# Designing an antibody Fv against prefoldin subunit 6

The target was prefoldin subunit 6 from Sar, part of a chaperone complex that delivers unfolded proteins to a chaperonin.

Target sequence: MPIEKEGPKERLDKGLEQFKGMQEGLQKAYESRMGLISQQQETDMVKDEFDTLEDGAIVYKLVGPVMVKQNPDDAKDNVNKRLEYIKGELERANKMIAGEEQELEAKQKELIKLQQVVQAAEEA

Starting Fv: VH: QVQLVQSGAEVKKPGASVKVSCKASGYTFTDYNMNWVRQAPRQGLEWMGMIIPKSGDTRYAQKFKDRVTMTRDTSTSTVYMELSSLRSEDTAVYYCAREYGLGGFIPGLAYWGQGTLVTVSS VL: DIVMTQTPLSLSVTPGQPASISCRSSESLSRYGLKDNLYWYLHKPGQPPQLLIYLVSKRFSGVPDRFSGSGSGTDFTLKISRVEAEDVGVYYCMQGFKDPYTFGGGTKVEIK

Backbone model:
């Protein structure tokens, strides 16, 4: 059906709606990544505290040396595993964001061309 | 072709108000945001604010928020900028300028009016 | 407010020679991962300003290809590959990233 094609103005309006949705999605992705960065910073601080405890002679004075050694080692291992997990999540988020940014840029270029067509028709 | 035609020069006393008009033609008036920019003598360009002609919604630079009112008349494709409580520092050329487009996503000022000189002297 | 700093303040160029104007913003102009909201205008004597470059590097309709824009983040450049007499005027960069939109202080280009 040849009349099923939308005019350039209608295509522009629809494209602007899609563009807005893509921007909102990308904004949510940035916010999610920010949450991961905050988790990484907090977990790094916890790791630094455990590294200090491993040097601390005070921990050996207060609790039997065997119990303190076991607890800090296990806790440090869990913190390191969490840091590895967060790093993997950040790598995935960065890759997804880069792809979405490229798609958004391609869409913007499409819409600029379409607006030029619409404006040329209005000037005719 | 896009054209923006502004009202003529004005001379005002301190404390008065001025209302500058900008008539648009050559495009669908309600599809593009309209901005106002001024340039005082020997100074650079200063953005004052903008109006969304479809809704009448406005955004003003904080510096002008208490003194500026931007309106539009869709039946005549005209925007207005009114600046009140004028001071000598408000002496400037005032321009209307239409955004490039995409509903504000590309706010670059693609088309400019000829400018309106407003002189405020005591 | 985002401060836009242009250098140089003025530029005297032999006809046919290149010119380069720098614009630096106080904040990154990257929004949503798109091309930065950075624009270049030419204000010729006796005329309103005219748009030369939008979105950092795109030439507006009718702008000769001797004008080019580049940059990202906070650092942007307008280049004129061969300056002509008609290029005389004051050049402004503008950020459209957030309110209020702000211009650089201007760069006067003249022929020597």
């Amino acid at each position: 059906m040849p009349i099923e094609k939308e005019g350039p103005k209608e295509r522009l309006d629809k494209g602007l709606e899609q563009f807005k949705g893509m921007q909102e999605g990308l904004q949510k992705a940035y916010e999610s990544r920010m949450g991961l960065i905050s988790q990484q910073q907090e977990t790094d601080m916890v790791k630094d505290e455990f590294d200090t405890l491993e040097d601390g002679a005070i921990v050996y004075k207060l609790v039997g040396p065997v119990m303190v050694k076991q607890n800090p080692d296990d806790a440090k291992d869990n913190v390191n595993k969490r840091l590895e997990y967060i790093k993997g999540e950040l790598e995935r988020a960065n890759k997804m964001i880069a792809g979405e940014e490229q798609e958004l840029e391609a869409k913007q270029k499409e819409l600029i061309k379409l607006q030029q067509v619409v404006q040329a028709a209005e000037e005719a | 072709q896009v054209q923006l035609v502004q009202s003529g020069a004005e001379v005002k006393k301190p404390g008065a108000s001025v209302k500058v008009s900008c008539k648009a033609s050559g495009y669908t008036f309600t599809d593009y945001n309209m901005n106002w920019v001024r340039q005082a003598p020997r100074q650079g360009l200063e953005w004052m604010g903008m109006i969304i002609p479809k809704s009448g919604d406005t955004r003003y630079a904080q510096k002008f928020k208490d003194r500026v009112t931007m309106t539009r008349d869709t039946s005549t494709s005209t925007v207005y900028m009114e600046l009140s409580s004028l001071r000598s520092e408000d002496t400037a050329v005032y321009y209307c300028a239409r955004e490039y487009g995409l509903g504000g996503f590309i706010p670059g000022l693609a088309y400019w009016g000829q400018g309106t000189l407003v002189t405020v002297s005591s | 407010d985002i401060v836009m700093t242009q250098t140089p303040l003025s530029l005297s160029v032999t006809p046919g020679q290149p010119a380069s104007i720098s614009c630096r913003s106080s904040e990154s102009l990257s929004r949503y991962g798109l091309k930065d909201n950075l624009y270049w205008y030419l204000h010729k004597p006796g005329q309103p300003p005219q748009l030369l470059i939008y979105l950092v590097s795109k030439r507006f309709s009718g702008v000769p290809d001797r004008f080019s824009g580049s940059g990202s983040g906070t650092d942007f450049t307008l280049k004129i590959s061969r300056v002509e007499a008609e290029d005389v005027g004051v050049y402004y960069c503008m950020q459209g990233f957030k309110d209020p939109y702000t211009f650089g202080g201007g760069t006067k280009v003249e022929i020597k």

The site lay along two helical stretches of the target, roughly Lys9 to Tyr30 and Glu101 to Glu123, where hydrophobic side chains sat among glutamines and charged residues. Numbering is sequential along each chain and follows no antibody scheme.

All structures and binding outcomes here were computed predictions, not measurements. Each step mutated the current lead, meaning the best design so far.

## 1. Heavy-chain p.Tyr27Phe

With p.Tyr27Phe in CDR-H1, predicted binding was about the same. The tyrosine had only grazed target Glu122, and the phenylalanine lightly brushed Gln119 and Glu122. The hydroxyl therefore seemed to contribute little at this peripheral position. The starting design remained the current lead.

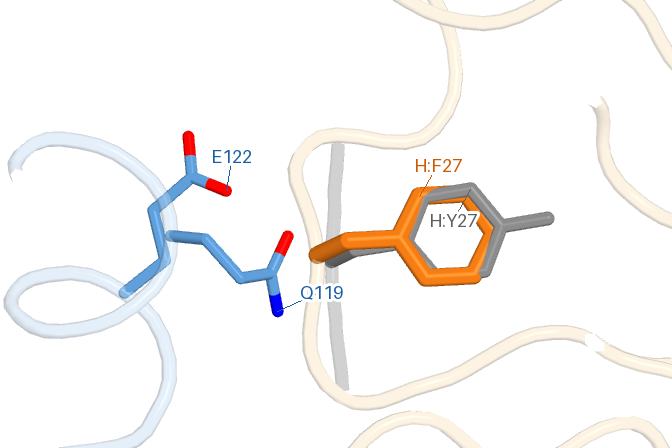
Heavy-chain p.Tyr27Phe, with the old side chain in gray, the new one in orange, and target Gln119 and Glu122 in blue. These views use one predicted model apiece and draw its polar contacts as dashes; the description keeps to bonds found in a majority of the models.

## 2. Heavy-chain p.Leu102Asp

The CDR-H3 mutation p.Leu102Asp weakened predicted binding and was dropped. Leucine had packed against target Leu16, Leu111 and Gln115, with a backbone hydrogen bond to Gln115. The variant could not be placed reliably on the target. Burying a carboxylate among leucines costs it its hydration without supplying a partner, which was a plausible cause.

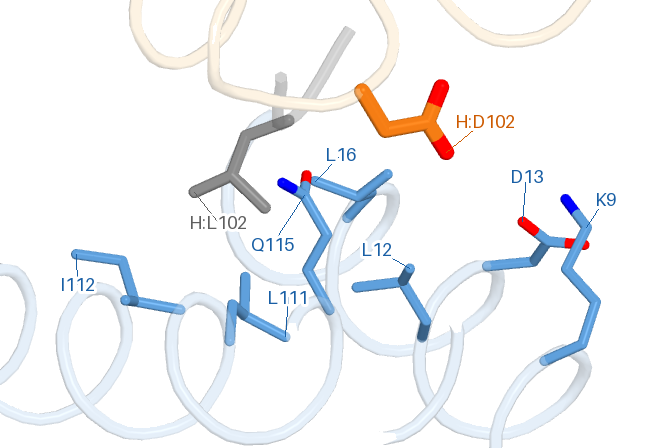
Heavy-chain p.Leu102Asp laid onto the earlier pose, near target Leu16, Leu111 and Gln115.

## 3. Light-chain p.Gly33Ile

Predicted binding was weaker after p.Gly33Ile in CDR-L1, so glycine stayed. It had made a backbone hydrogen bond to target Tyr30, whereas the variant had no dependable binding geometry. Glycine permits backbone angles that a β-branched residue resists, so isoleucine may have distorted the loop or simply lacked room.

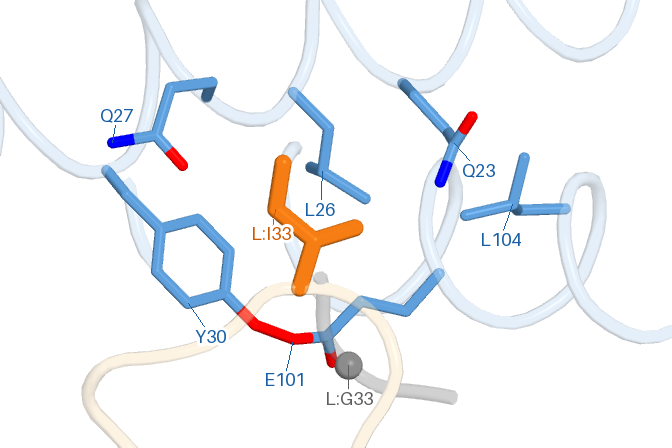
Light-chain p.Gly33Ile, with target Leu26, Gln27, Tyr30 and Leu104.

## 4. Light-chain p.Leu34Gln

At the next CDR-L1 position, p.Leu34Gln gave weaker predicted binding and was not kept. Leucine had rested against target Leu104 and Glu105; the glutamine's contacts were uncertain. A polar amide was probably a poor substitute for a hydrocarbon branch lying on another leucine.

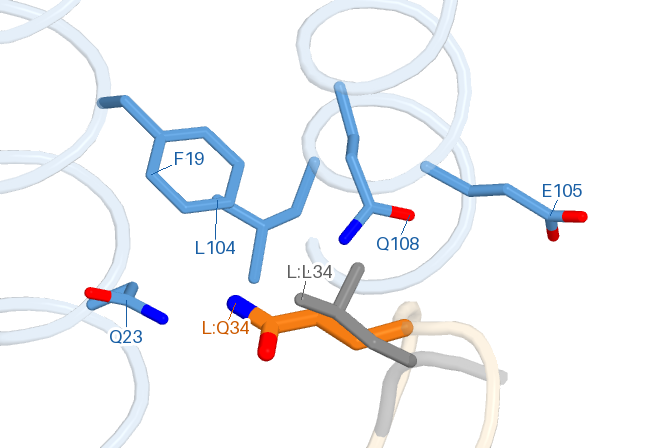
Light-chain p.Leu34Gln overlaid on the earlier pose, beside target Leu104, Glu105 and Gln108.

## 5. Light-chain p.Leu34His

With p.Leu34His, predicted binding was again weaker, and leucine was retained. No trustworthy arrangement emerged to replace its packing on target Leu104 and Glu105. Both an amide and a polar ring had fallen short, suggesting a preference for a nonpolar side chain, although shape could also have mattered.

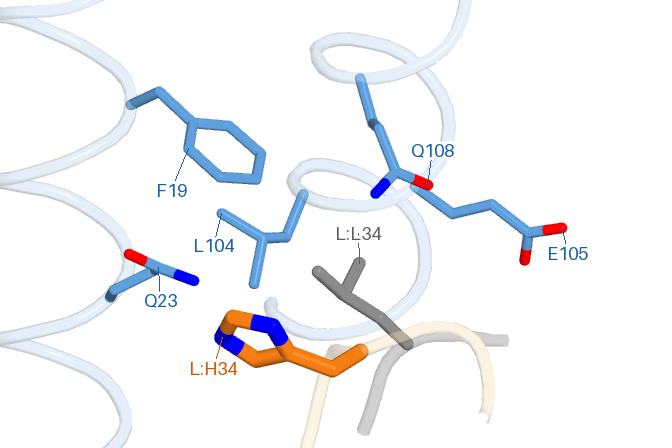
Light-chain p.Leu34His on the earlier pose, beside target Phe19, Leu104 and Glu105.

## 6. Heavy-chain p.Gly101Lys

Introducing p.Gly101Lys into CDR-H3 made predicted binding weaker, leaving the current lead unchanged. Glycine had made only glancing contact with target Gln115, and the lysine variant's position was unresolved. So slight a contact did not explain the loss. A long, charged side chain may have crowded the interface or disturbed neighbouring heavy-chain Leu102.

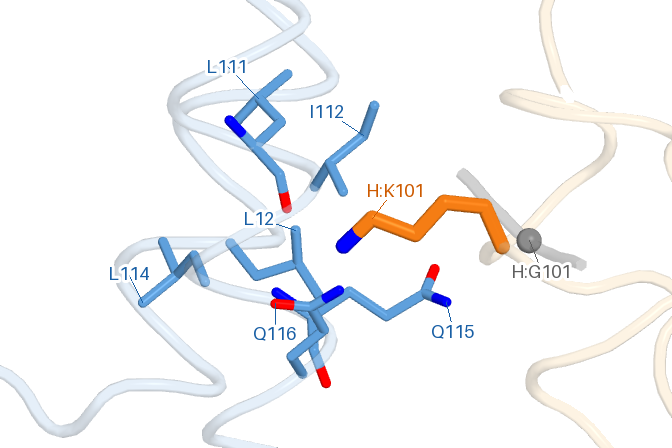
Heavy-chain p.Gly101Lys laid onto the earlier pose, near target Leu111, Ile112 and Gln115.

## 7. Heavy-chain p.Ile106Ala

The mutation p.Ile106Ala in CDR-H3 was predicted to bind more weakly and was set aside. Isoleucine had packed against target Ile112, while the alanine variant found no convincing placement. A lone methyl group probably could not cover the same hydrophobic surface.

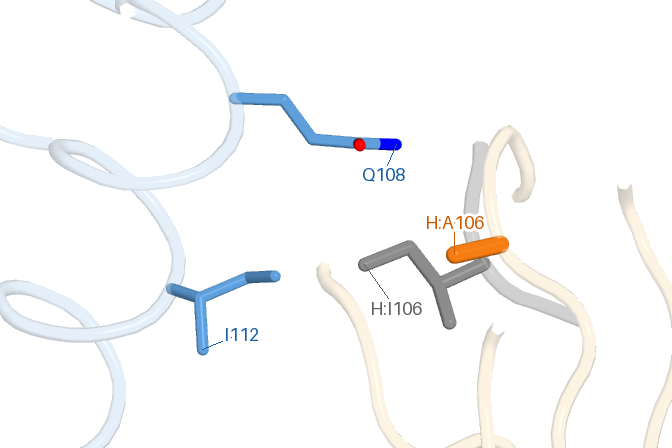
Heavy-chain p.Ile106Ala on the earlier pose, with target Gln108 and Ile112.

## 8. Heavy-chain p.Leu102Phe

Predicted binding weakened with p.Leu102Phe, so this CDR-H3 leucine stayed. Its fit against target Leu16, Leu111 and Gln115 gave way to an uncertain pose. Because phenylalanine is also hydrophobic, this result and step 2 together suggested that the site selected for size and shape as well as nonpolar character.

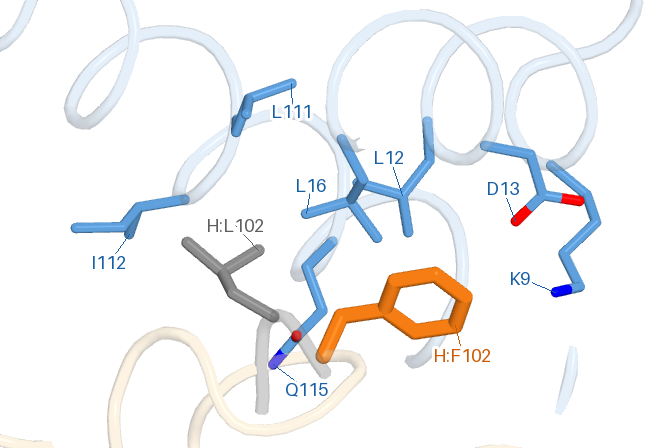
Heavy-chain p.Leu102Phe overlaid on the earlier pose, among target Leu12, Leu16, Leu111 and Gln115.

## 9. Heavy-chain p.Thr28Asn

In CDR-H1, p.Thr28Asn left predicted binding essentially unchanged and was not adopted. Threonine had hydrogen-bonded to target Glu122 through both backbone and side chain, and asparagine kept only the backbone bond. The side-chain bond thus appeared dispensable, as is common where water can take its place.

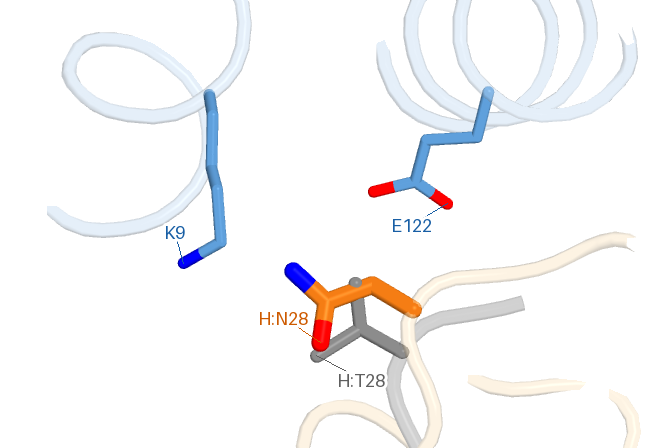
Heavy-chain p.Thr28Asn, with target Lys9 and Glu122.

## 10. Heavy-chain p.Tyr32Phe

The CDR-H1 mutation p.Tyr32Phe led to weaker predicted binding and was discarded. Tyrosine had leaned on target Gln115, but the variant could not be positioned with confidence. Phenylalanine retains the ring, so that packing did not explain the result. The hydroxyl apparently mattered here, unlike at heavy-chain position 27.

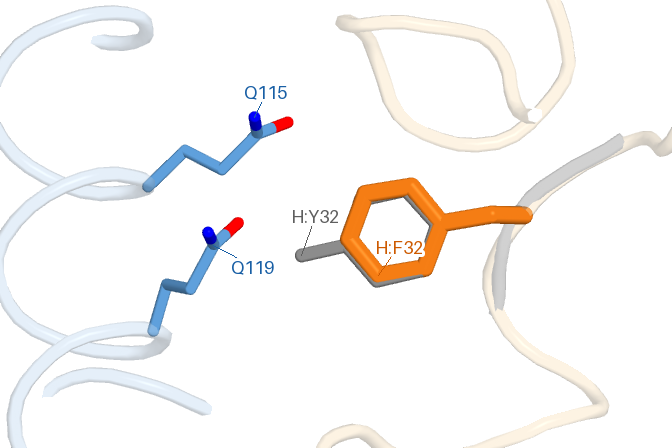
Heavy-chain p.Tyr32Phe on the earlier pose, near target Gln115 and Gln119.

## 11. Light-chain p.Tyr54Trp

The framework mutation p.Tyr54Trp weakened predicted binding, and the current lead stood. Tyrosine had just brushed target Ile112 and Gln116, and no reliable contacts could be assigned to tryptophan. Its larger ring system may have been hard to accommodate.

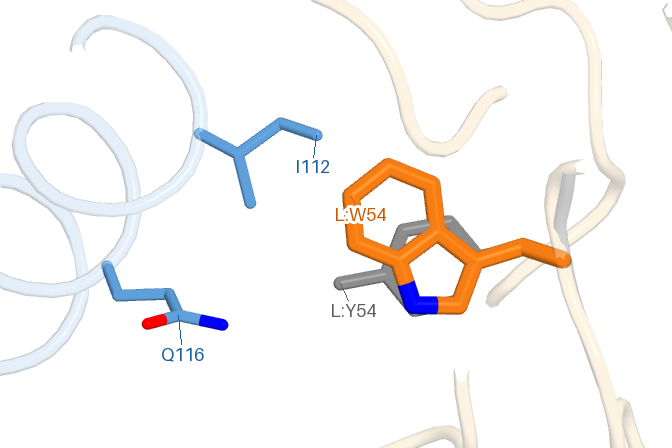
Light-chain p.Tyr54Trp laid onto the earlier pose, with target Ile112 and Gln116.

## 12. Light-chain p.Tyr54Asn

With p.Tyr54Asn, predicted binding was also weaker, so tyrosine remained. The variant's placement was doubtful, and the tyrosine's faint contacts with target Ile112 and Gln116 explained little. Since both a larger and a smaller residue lost ground, tyrosine may have been the size needed to support the nearby loops.

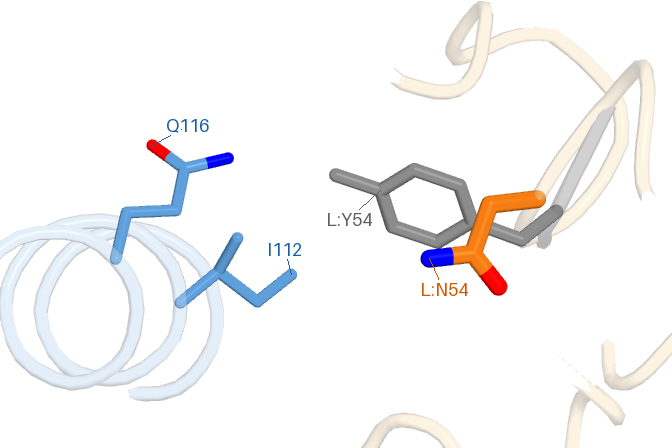
Light-chain p.Tyr54Asn on the earlier pose, with target Ile112 and Gln116.

## 13. Heavy-chain p.Gly103Tyr

The CDR-H3 mutation p.Gly103Tyr made predicted binding far stronger, and the variant became the current lead. Glycine had had no consistent contact with the target, whereas tyrosine packed against Asp13 and Leu16 on the N-terminal helix.

The pose also shifted. Heavy-chain Tyr100 gained packing on target Gln119, and heavy-chain Leu102 on target Leu12. Heavy-chain Tyr32 exchanged its packing on target Gln115 for a hydrogen bond to Glu122, while heavy-chain Thr28 lost its bonds to that glutamate. The gain could have come from the ring's added surface, from a less flexible loop, or from the reseating of the Fv.

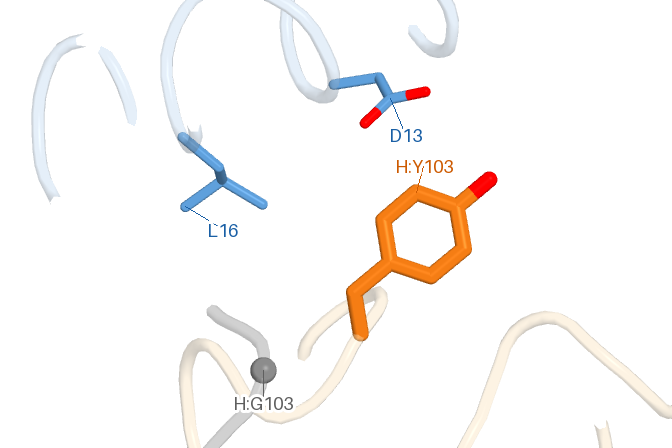
Heavy-chain p.Gly103Tyr, with target Asp13 and Leu16.

## 14. Light-chain p.Lys58Tyr

Predicted binding grew stronger with p.Lys58Tyr in CDR-L2, which was carried forward alongside heavy-chain Tyr103. Both lysine and tyrosine packed against target Ile112, but a broad, uncharged ring probably suited that hydrophobic side chain better than a flexible, charged one.

Elsewhere, heavy-chain Leu102 and Phe105 picked up packing on target Leu16 and Phe19, respectively, and heavy-chain Tyr111 gained a hydrogen bond to target Glu123. Part of the benefit may therefore have been indirect.

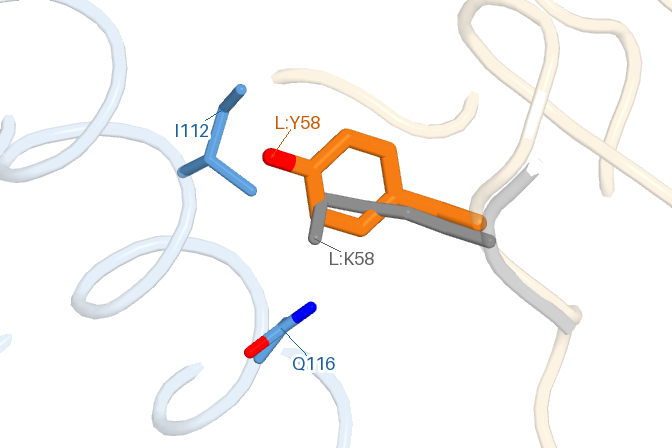
Light-chain p.Lys58Tyr, with target Ile112 and Gln116.

## 15. Heavy-chain p.Tyr103Ile

After p.Tyr103Ile in CDR-H3, predicted binding held about level, and the current lead kept its tyrosine. That ring had rested on target Asp13, while isoleucine made no lasting contact. Target Lys9 also lost its hydrogen bond with heavy-chain Thr28 and its packing with heavy-chain Asp31 and Leu102.

These losses cost little, which argued against ring packing as the main source of the gain in step 13. Replacing glycine with a bulky residue may instead have favored a more suitable loop conformation.

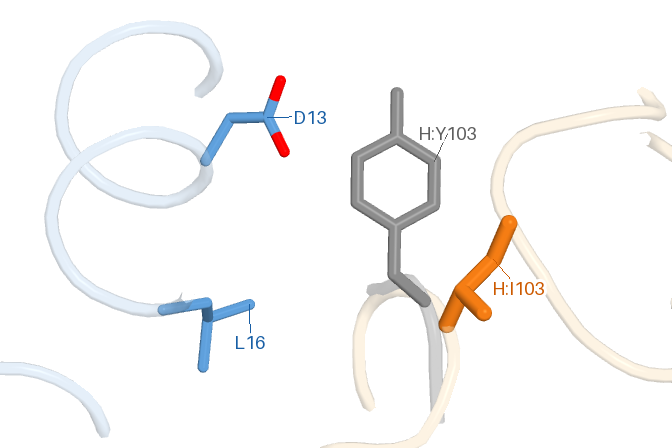
Heavy-chain p.Tyr103Ile, with target Asp13 and Leu16.

## The final design

The best design combined heavy-chain p.Gly103Tyr / light-chain p.Lys58Tyr. Its predicted binding was far stronger than that of the starting Fv, and its interface was modelled with moderate confidence.

Final Fv: VH: QVQLVQSGAEVKKPGASVKVSCKASGYTFTDYNMNWVRQAPRQGLEWMGMIIPKSGDTRYAQKFKDRVTMTRDTSTSTVYMELSSLRSEDTAVYYCAREYGLYGFIPGLAYWGQGTLVTVSS VL: DIVMTQTPLSLSVTPGQPASISCRSSESLSRYGLKDNLYWYLHKPGQPPQLLIYLVSYRFSGVPDRFSGSGSGTDFTLKISRVEAEDVGVYYCMQGFKDPYTFGGGTKVEIK

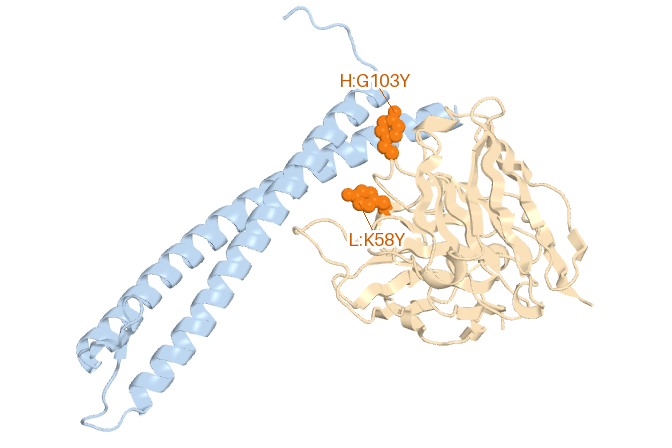
The whole final complex, with the target in pale blue, the binder in pale orange, and side chains that differ from the start as orange spheres.

## What this target wanted from a binder

The predictions favored a hydrophobic centre supplied by CDR-H3. Heavy-chain Leu102 and Phe105 together covered target Leu12, Leu16, Phe19, Leu111 and Ile112. Heavy-chain position 103 did better with a substantial side chain than with glycine, and tyrosine and isoleucine served about equally.

On the light chain, the predictions favored leucine at 34, against target Phe19, Leu104 and Gln108, and tyrosine at 58, against target Ile112. Light-chain Tyr32, never mutated, covered the target helix from Gln23 to Tyr30.

Polar partners surrounded this centre. Heavy-chain Asp31 and Arg98 formed salt bridges with target Lys9 and Glu122, respectively, though neither was tested by mutation. Tyrosine was preferred at heavy-chain 32 and light-chain 54, which ended up hydrogen-bonded to target Glu122 and Gln116, respectively.

The changes to avoid, all tested before the pose shifted, included aspartate or phenylalanine at heavy-chain 102, polar residues at light-chain 34, and alanine at heavy-chain 106. Glycines had to be judged individually: the predictions rewarded bulk at heavy-chain 103 but penalized lysine at heavy-chain 101 and isoleucine at light-chain 33.